A minibinder against bacterial nucleoside 2-deoxyribosyltransferase

The starting design was a 65-residue minibinder that lay against a bacterial nucleoside 2-deoxyribosyltransferase, making its contacts through its first helix. All structures and binding effects here were computed, not measured, and may be mistaken.

Target sequence: MKSIKPPQKVDFAKARNTLFLAGAIDNGAADPWQKQIEEALADRDVTILNPRRDDWDPTWEASTNNKSFVEQVNWELDGMENAETILFYFPANSKAPITLLELGLYGTPQKGVIFCPDAFWRSGNVQIVAKRRGVPLYKDHNEFVEAIIGLFPAAP

Starting binder sequence: SLSPEERAEVREYAYFMARKIRNAKVHVRAEMIEIGDKATGPGARLYRRLSAIERELEALEKRYQ

The two are predicted to dock like this:
Amino acid sequence: MKSIKPPQKVDFAKARNTLFLAGAIDNGAADPWQKQIEEALADRDVTILNPRRDDWDPTWEASTNNKSFVEQVNWELDGMENAETILFYFPANSKAPITLLELGLYGTPQKGVIFCPDAFWRSGNVQIVAKRRGVPLYKDHNEFVEAIIGLFPAAP
Amino acid sequence: SLSPEERAEVREYAYFMARKIRNAKVHVRAEMIEIGDKATGPGARLYRRLSAIERELEALEKRYQ
């Protein structure tokens, strides 16, 4: 398993078994779900694009006038455009507004896999969209993690 | 016998086929979970058919690894 974080560039022409982690980056919860996914995939042959960086400045304005914000958002959009698989992580303790936007842009049956428990505040919207678009959705965290593990071969 | 270039092409084909098969397995598993292993009547029949498809996808995946 290999983890790539912004602003590291990915050579998508050479990268194999790519997985983008779409979901709340921001803290709120004590549970760093991105790290848990990386740990679950530790023995798999996968390149993980993880947008949750340790050096994010919380004072950065979320606007087009902030070059670091623009760089981050473009990194995320390029990652979702080019990754072979995108997981969409909807935790019960977040509204995840940007993840909802990203599901609308990149949620396809070929690339998308959703974790969305019934407790997520808009779980009904996500369930209906996923069914209409044919995107697989898992409500249980363990079943979701097992599905993600099964997408990638064992590491050599 | 295959050339080095032809072997590389076969490996690339196998890579993309394995990716598609694994994606299909994720879809089948998600649908089986939605139906539930305790379904009765038509749901139970659909669950069993999907389970058989999952086993076939697993076997096919091994051919492309």

At one end of the interface, binder Glu12, Tyr15 and Arg19 met a polar patch formed by target Arg16, Asn17, Glu84 and Thr85. Binder Arg22, Asn23, Val26 and His27 faced a more hydrophobic region that included target Pro109, Val113, Pro136, Ala147, Leu151 and Pro153. Farther along, binder Arg29, Ala30 and Ile33 gathered around target Tyr138. Every mutation below was made in the binder, on the running best, which was initially the starting design.

Variant 1. Arg22Glu replaced an arginine that packed against target Leu151 and Pro153. Computed binding went down sharply, and no reliable pose emerged. Glutamate is shorter and oppositely charged, and probably could not cover this nonpolar surface as arginine's long chain had.

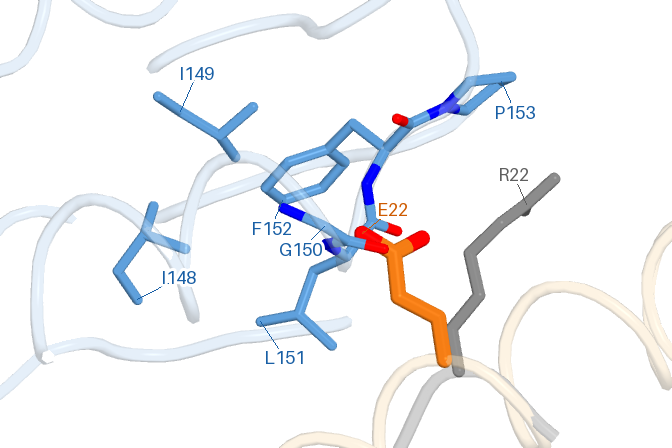
Arg22Glu laid onto the earlier design's pose near target Leu151 and Pro153, with the old side chain gray, the new one orange and target residues blue. These views use one predicted model apiece and draw its polar contacts as dashes; the discussion ignores those that don't recur across predictions.

Variant 2. Tyr15Arg/Ala30Asp changed a tyrosine that touched target Arg16 and hydrogen-bonded to Glu84 and the Asn17 backbone, and an alanine that sat against target Pro136 and Tyr138. The pair ranked far worse, with no dependable placement. Burying aspartate's charge against those rings may have been costly, although the two mutations could not be separated.

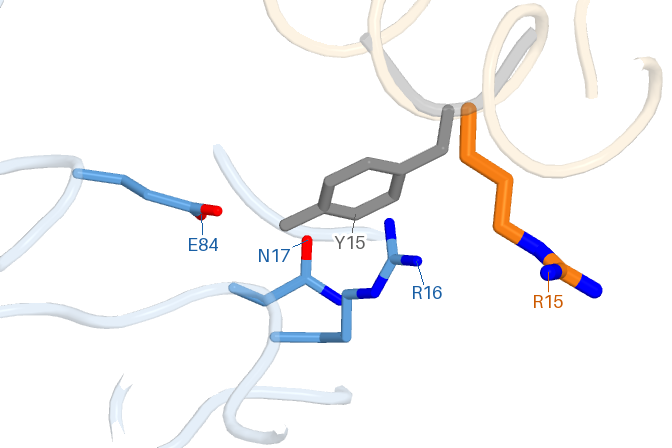
Tyr15Arg laid onto the earlier design's pose, with target Arg16, Asn17 and Glu84.

Variant 3. Glu12Lys/Arg29Thr altered the salt-bridge partner of target Arg16 and an arginine that rested on target Tyr138. The calculation strongly disfavored it and left the pose uncertain. Lysine might have repelled the target arginine, and threonine, a short residue poorly suited to helices, might have missed the tyrosine ring.

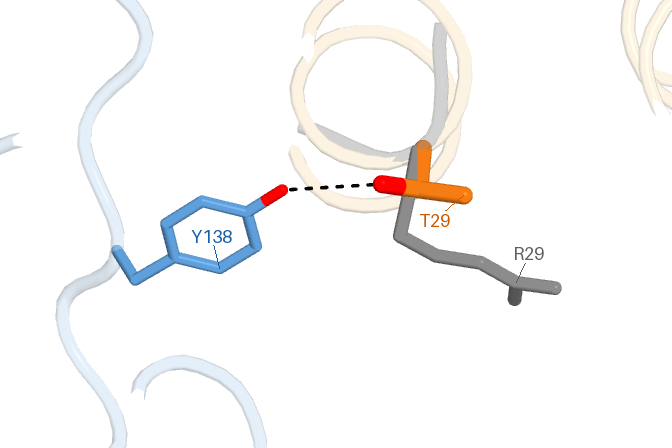
Arg29Thr beside target Tyr138.

Variant 4. Arg29Pro changed only the arginine resting on target Tyr138. Predicted affinity fell steeply, and the binder could not be placed with confidence. Proline lacks the backbone NH needed for helical hydrogen bonding, so it likely distorted the binding helix as well as removing the long side chain.

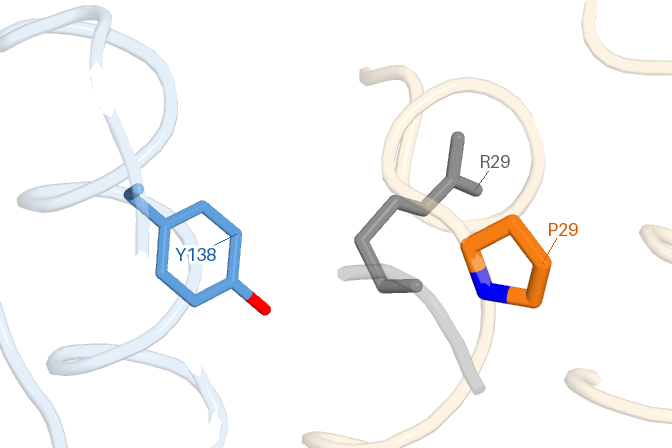
Arg29Pro beside target Tyr138.

Variant 5. Tyr15Asn/Arg19Met replaced the tyrosine spanning target Arg16, Asn17 and Glu84, and an arginine that formed a salt bridge with target Glu84 and a hydrogen bond with Thr85. It underperformed badly in silico and gave no trustworthy pose. Asparagine's short reach and methionine's nonpolar tip may together have left Glu84 without a partner.

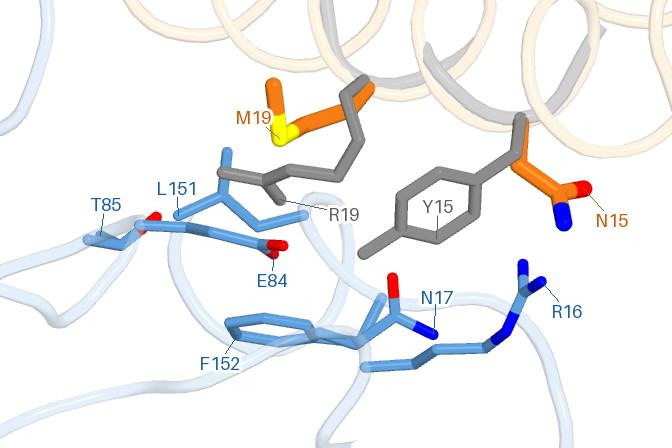
Tyr15Asn and Arg19Met with target Arg16, Asn17, Glu84 and Thr85.

Variant 6. Asn23Met replaced an asparagine that hydrogen-bonded to the backbone of target Pro109. Computed binding went up, and this became the running best. The methionine gave up that bond and packed against target Lys111, Val113, Pro136 and Leu151. Its flexible, nonpolar chain apparently filled a hydrophobic hollow that asparagine had left largely unused.

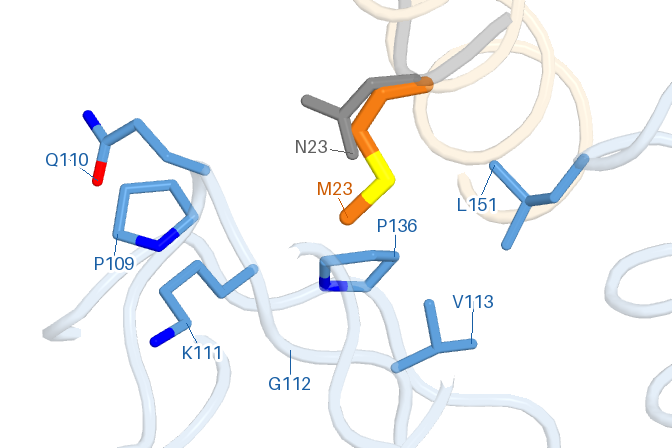
Asn23Met among target Pro109, Lys111, Val113, Pro136 and Leu151.

Variant 7. Arg19Leu was made on the Met23 design, where the arginine packed against target Glu84 and hydrogen-bonded to Thr85 and the backbones of Glu84 and Gln110. The variant ranked worse. Leucine still touched Glu84 but made none of those bonds, which likely explained the drop. Binder Arg29 also lost contact with target Tyr138.

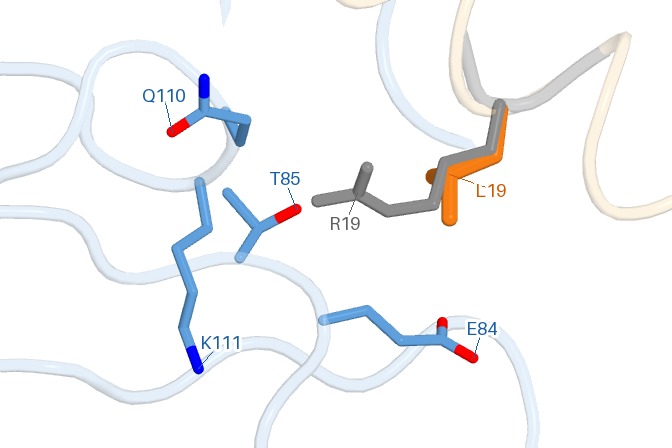
Arg19Leu with target Glu84, Thr85 and Gln110.

Variant 8. Arg22Ala/Val26Ala shortened the arginine lying on target Leu151 and Pro153, and a valine nestled among target Val113, Pro136, Tyr138, Ala147 and Leu151. Predicted affinity fell a long way, and no convincing pose remained. The two methyl groups presumably left the center of the interface underpacked, though each mutation's share was unknown.

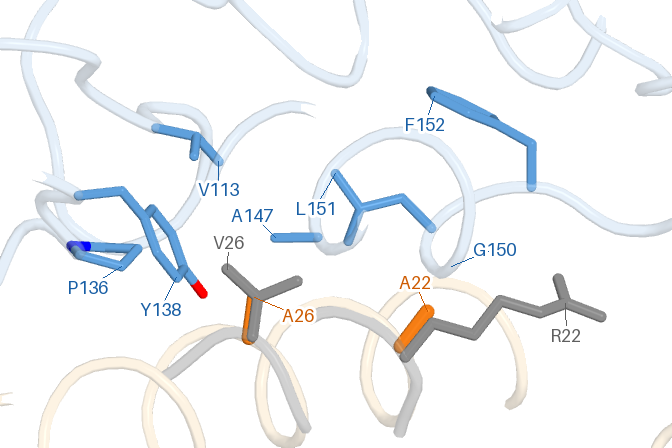
Arg22Ala and Val26Ala with target Val113, Pro136, Tyr138, Ala147 and Leu151.

Variant 9. Glu12His/Arg19Ser changed a glutamate that by then only grazed target Arg16, and the arginine bonded to target Glu84, Thr85 and Gln110. The calculation disfavored the pair. Histidine found no lasting partner, and serine merely brushed Glu84, probably too short to take over arginine's bonds. Binder Tyr15 also lost its hydrogen bond to Glu84, and binder Arg29 left target Tyr138.

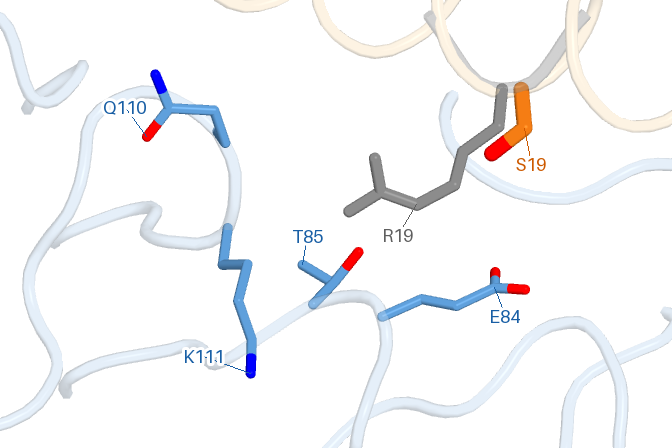
Arg19Ser with target Glu84, Thr85 and Gln110.

Variant 10. Val26Tyr enlarged the residue in the pocket lined by target Val113, Pro136, Tyr138, Ala147 and Leu151. Computed binding went down by a wide margin. Tyrosine kept all the valine's contacts and binder Arg22 gained target Phe152, but binder Met23 lost target Val113. The contacts hardly explained so large a loss; crowding or a buried hydroxyl may have contributed.

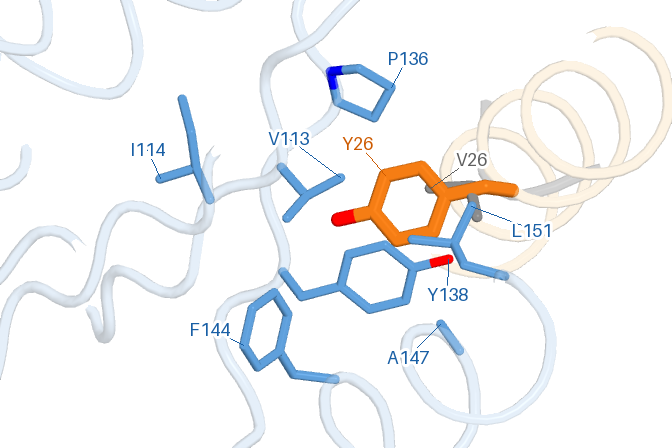
Val26Tyr among target Val113, Pro136, Tyr138, Ala147 and Leu151.

Variant 11. Arg22Tyr put an aromatic ring where arginine had lain across target Leu151 and Pro153. It ranked far below the running best, with no well-defined binding position. Bulk and nonpolar surface seemed insufficient here, perhaps because the site needed arginine's flexibility or its charge.

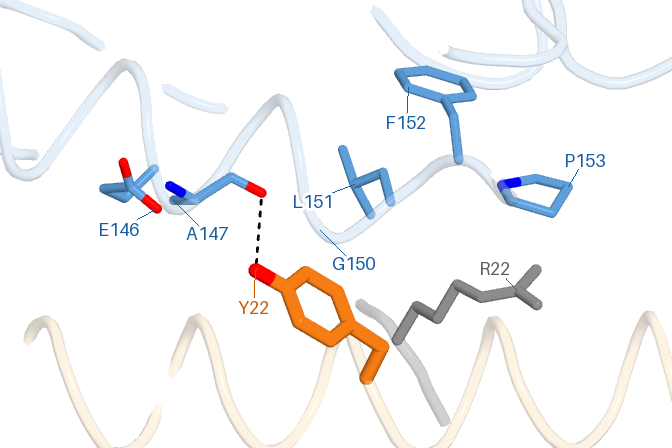
Arg22Tyr near target Leu151 and Pro153.

Variant 12. Met23Gly removed the side chain that packed against target Lys111, Val113, Pro136 and Leu151. The result underperformed heavily in silico. Glycine only skimmed Leu151, and binder Arg19 lost its bonds to target Thr85 and the Glu84 backbone. Emptying the hollow and loosening the helix probably both mattered.

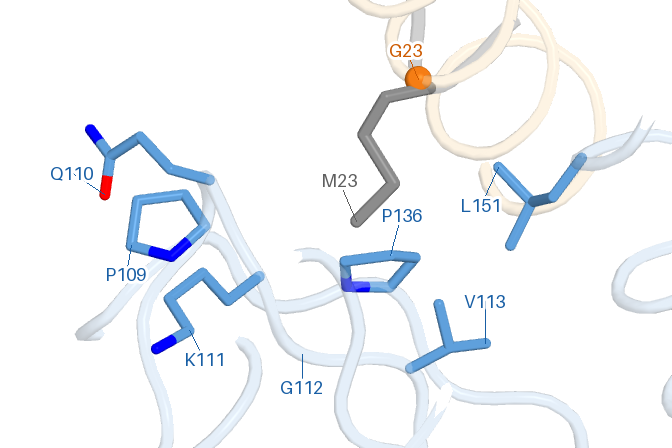
Met23Gly with target Lys111, Val113, Pro136 and Leu151.

Variant 13. Arg22His/Ile33Val changed the arginine on target Leu151 and Pro153 and trimmed an isoleucine that touched target Tyr138 and Glu143. The pair was strongly disfavored by the calculation, which could not settle on a pose. Histidine lacks arginine's reach and most of its charge, and the other losses at position 22 made it the likelier cause, though this was not isolated.

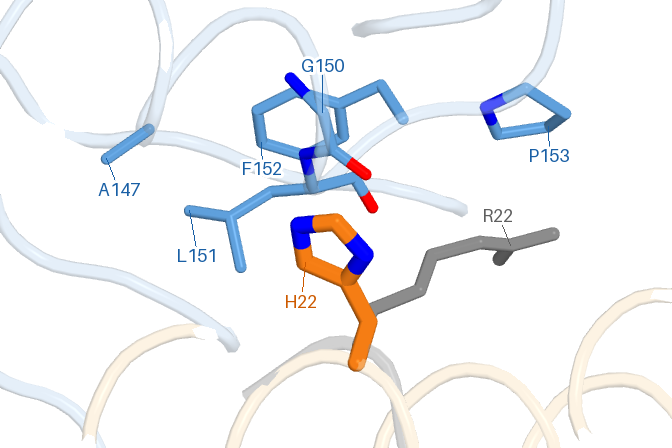
Arg22His near target Leu151 and Pro153.

Variant 14. Arg19Phe/Ala30Ser replaced the arginine bonded to target Glu84, Thr85 and Gln110, and the alanine against target Pro136 and Tyr138. Predicted affinity fell markedly. Phenylalanine only packed against Glu84, and binder Arg29 lost Tyr138. Serine kept alanine's packing and bonded to the backbone of target Leu137, but the backbone hydrogen bond to Tyr138 disappeared. The lost arginine bonds probably contributed, and serine's own effect stayed unclear.

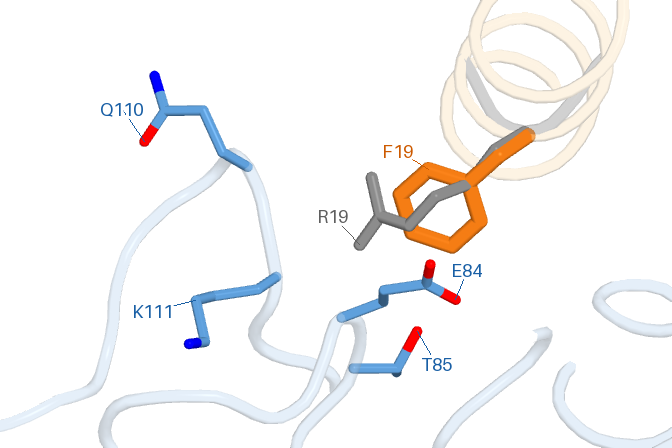
Arg19Phe with target Glu84, Thr85 and Gln110.

Variant 15. Glu12Met/Arg22Gln altered the glutamate grazing target Arg16 and the arginine covering target Leu151 and Pro153. This one ranked much worse. Methionine made no persistent contact, and glutamine reached Leu151 but not Pro153. Binder Arg19 traded its contacts with target Glu84 for a bond to the Leu151 backbone, and binder Val26 lost target Ala147. The helix seemed to have shifted, possibly because the shorter residue at 22 held it less firmly.

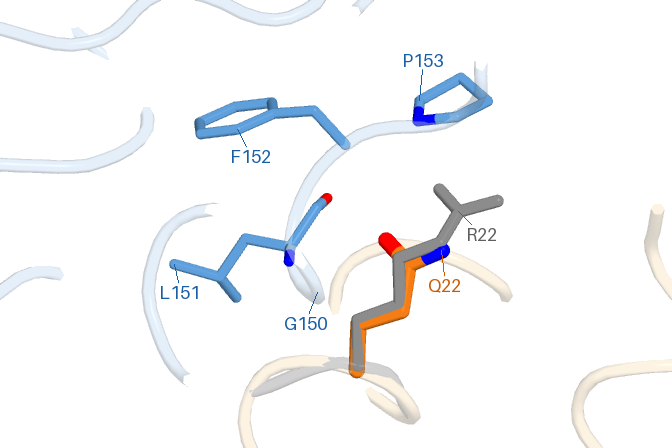
Arg22Gln near target Leu151 and Pro153.

Variant 16. Glu12His/Tyr15Phe changed the glutamate near target Arg16 and removed the hydroxyl from a tyrosine that packed against target Arg16 and Glu84 and hydrogen-bonded to Glu84 and the Asn17 backbone. Computed binding went down. Histidine had no stable contact, and phenylalanine touched Arg16 and Asn17 without bonding to either or reaching Glu84. The patch likely preferred a hydrogen-bond donor at 15, although losing the glutamate may also have counted.

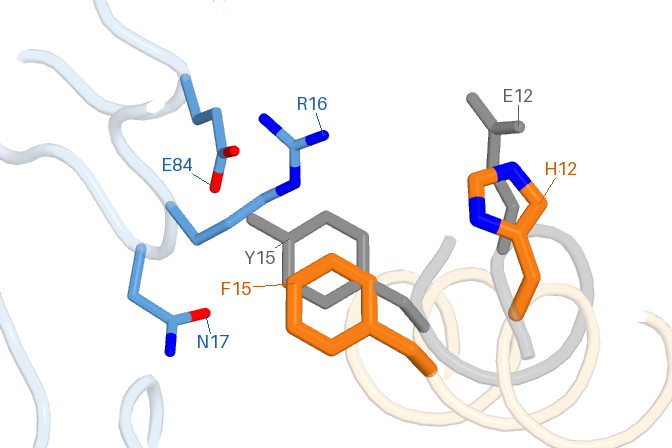
Glu12His and Tyr15Phe with target Arg16, Asn17 and Glu84.

Variant 17. Val26Phe placed a nonpolar ring where valine sat among target Val113, Pro136, Tyr138, Ala147 and Leu151. It underperformed in silico, though less severely than tyrosine had. The ring kept those contacts and added target Phe144 and Ile148, while binder Arg22 gained target Phe152 and binder Arg19 lost its bond to target Thr85. The extra contacts did not pay off, suggesting that the pocket took a large ring only with some strain.

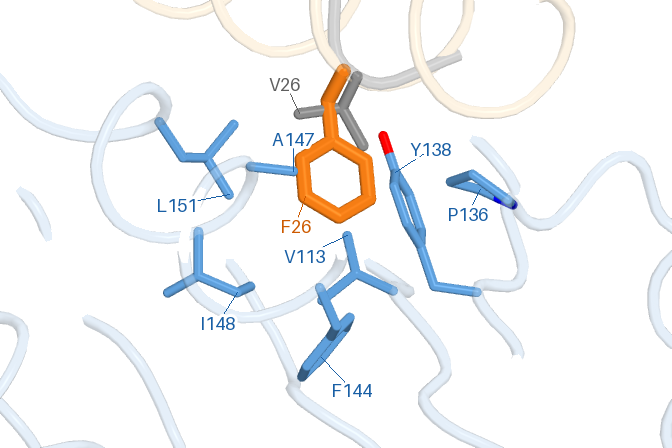
Val26Phe among target Val113, Pro136, Tyr138, Phe144, Ala147, Ile148 and Leu151.

Variant 18. Tyr15Arg/Phe16Arg replaced the tyrosine spanning target Arg16, Asn17 and Glu84, and a phenylalanine that had no consistent target contact. Predicted affinity rose, and the pair became the running best. Binder Arg15 formed a salt bridge with Glu84, hydrogen-bonded to Asn17 and packed against target Arg16 despite their like charges. Binder Glu12 now packed against that target arginine too, perhaps easing the repulsion. The new arginine at binder position 16 made no lasting contact, so the salt bridge was a plausible but unproven source of the gain. The result also cast suspicion on Ala30Asp in variant 2, although that design lacked Met23 and Phe16Arg.

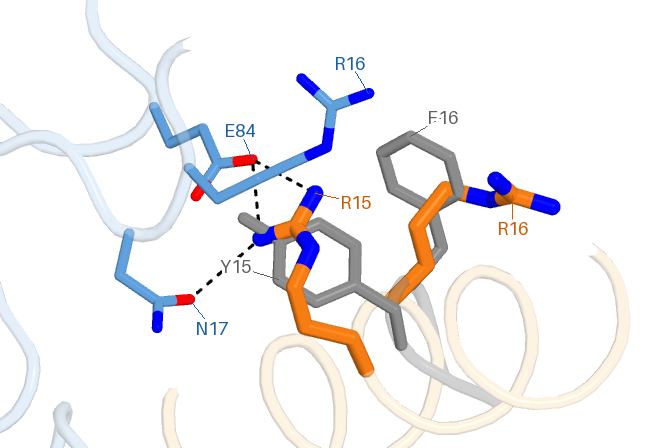
Tyr15Arg and Phe16Arg with target Arg16, Asn17 and Glu84.

The best design overall was variant 18, which carried Tyr15Arg/Phe16Arg/Asn23Met. It ranked far better than the starting design, and its interface was predicted with confidence.

Final binder sequence: SLSPEERAEVREYARRMARKIRMAKVHVRAEMIEIGDKATGPGARLYRRLSAIERELEALEKRYQ

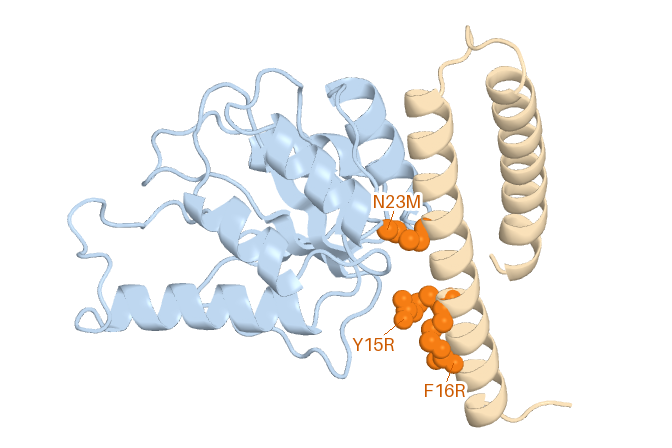
The final complex, with the target pale blue, the binder pale orange and the side chains that differ from the start as orange spheres.

For this target, the predictions favored an intact helix with a closely fitted hydrophobic center. That meant a long, flexible nonpolar residue at binder position 23, reaching target Val113, Pro136 and Leu151, and a compact valine at 26 in the adjoining pocket. Arginine was preferred at 22, across target Leu151 and Pro153, and every variant that replaced it ranked far worse. Binder Arg29, Ala30 and Ile33 remained around target Tyr138, though the evidence for the last two came only from paired mutations. Binder His27, against target Pro109 and Pro136, was never varied.

At the polar end, the predictions favored long hydrogen-bond donors around target Glu84: arginine at binder position 19, and arginine at 15 when accompanied by Phe16Arg. Binder Glu12 supplied a counter-charge for target Arg16, but was never tested alone. The changes to avoid, by these calculations, were nonpolar or short residues at 19, glycine at 23, aromatic rings at 26, proline at 29 and probably a negative charge at 30.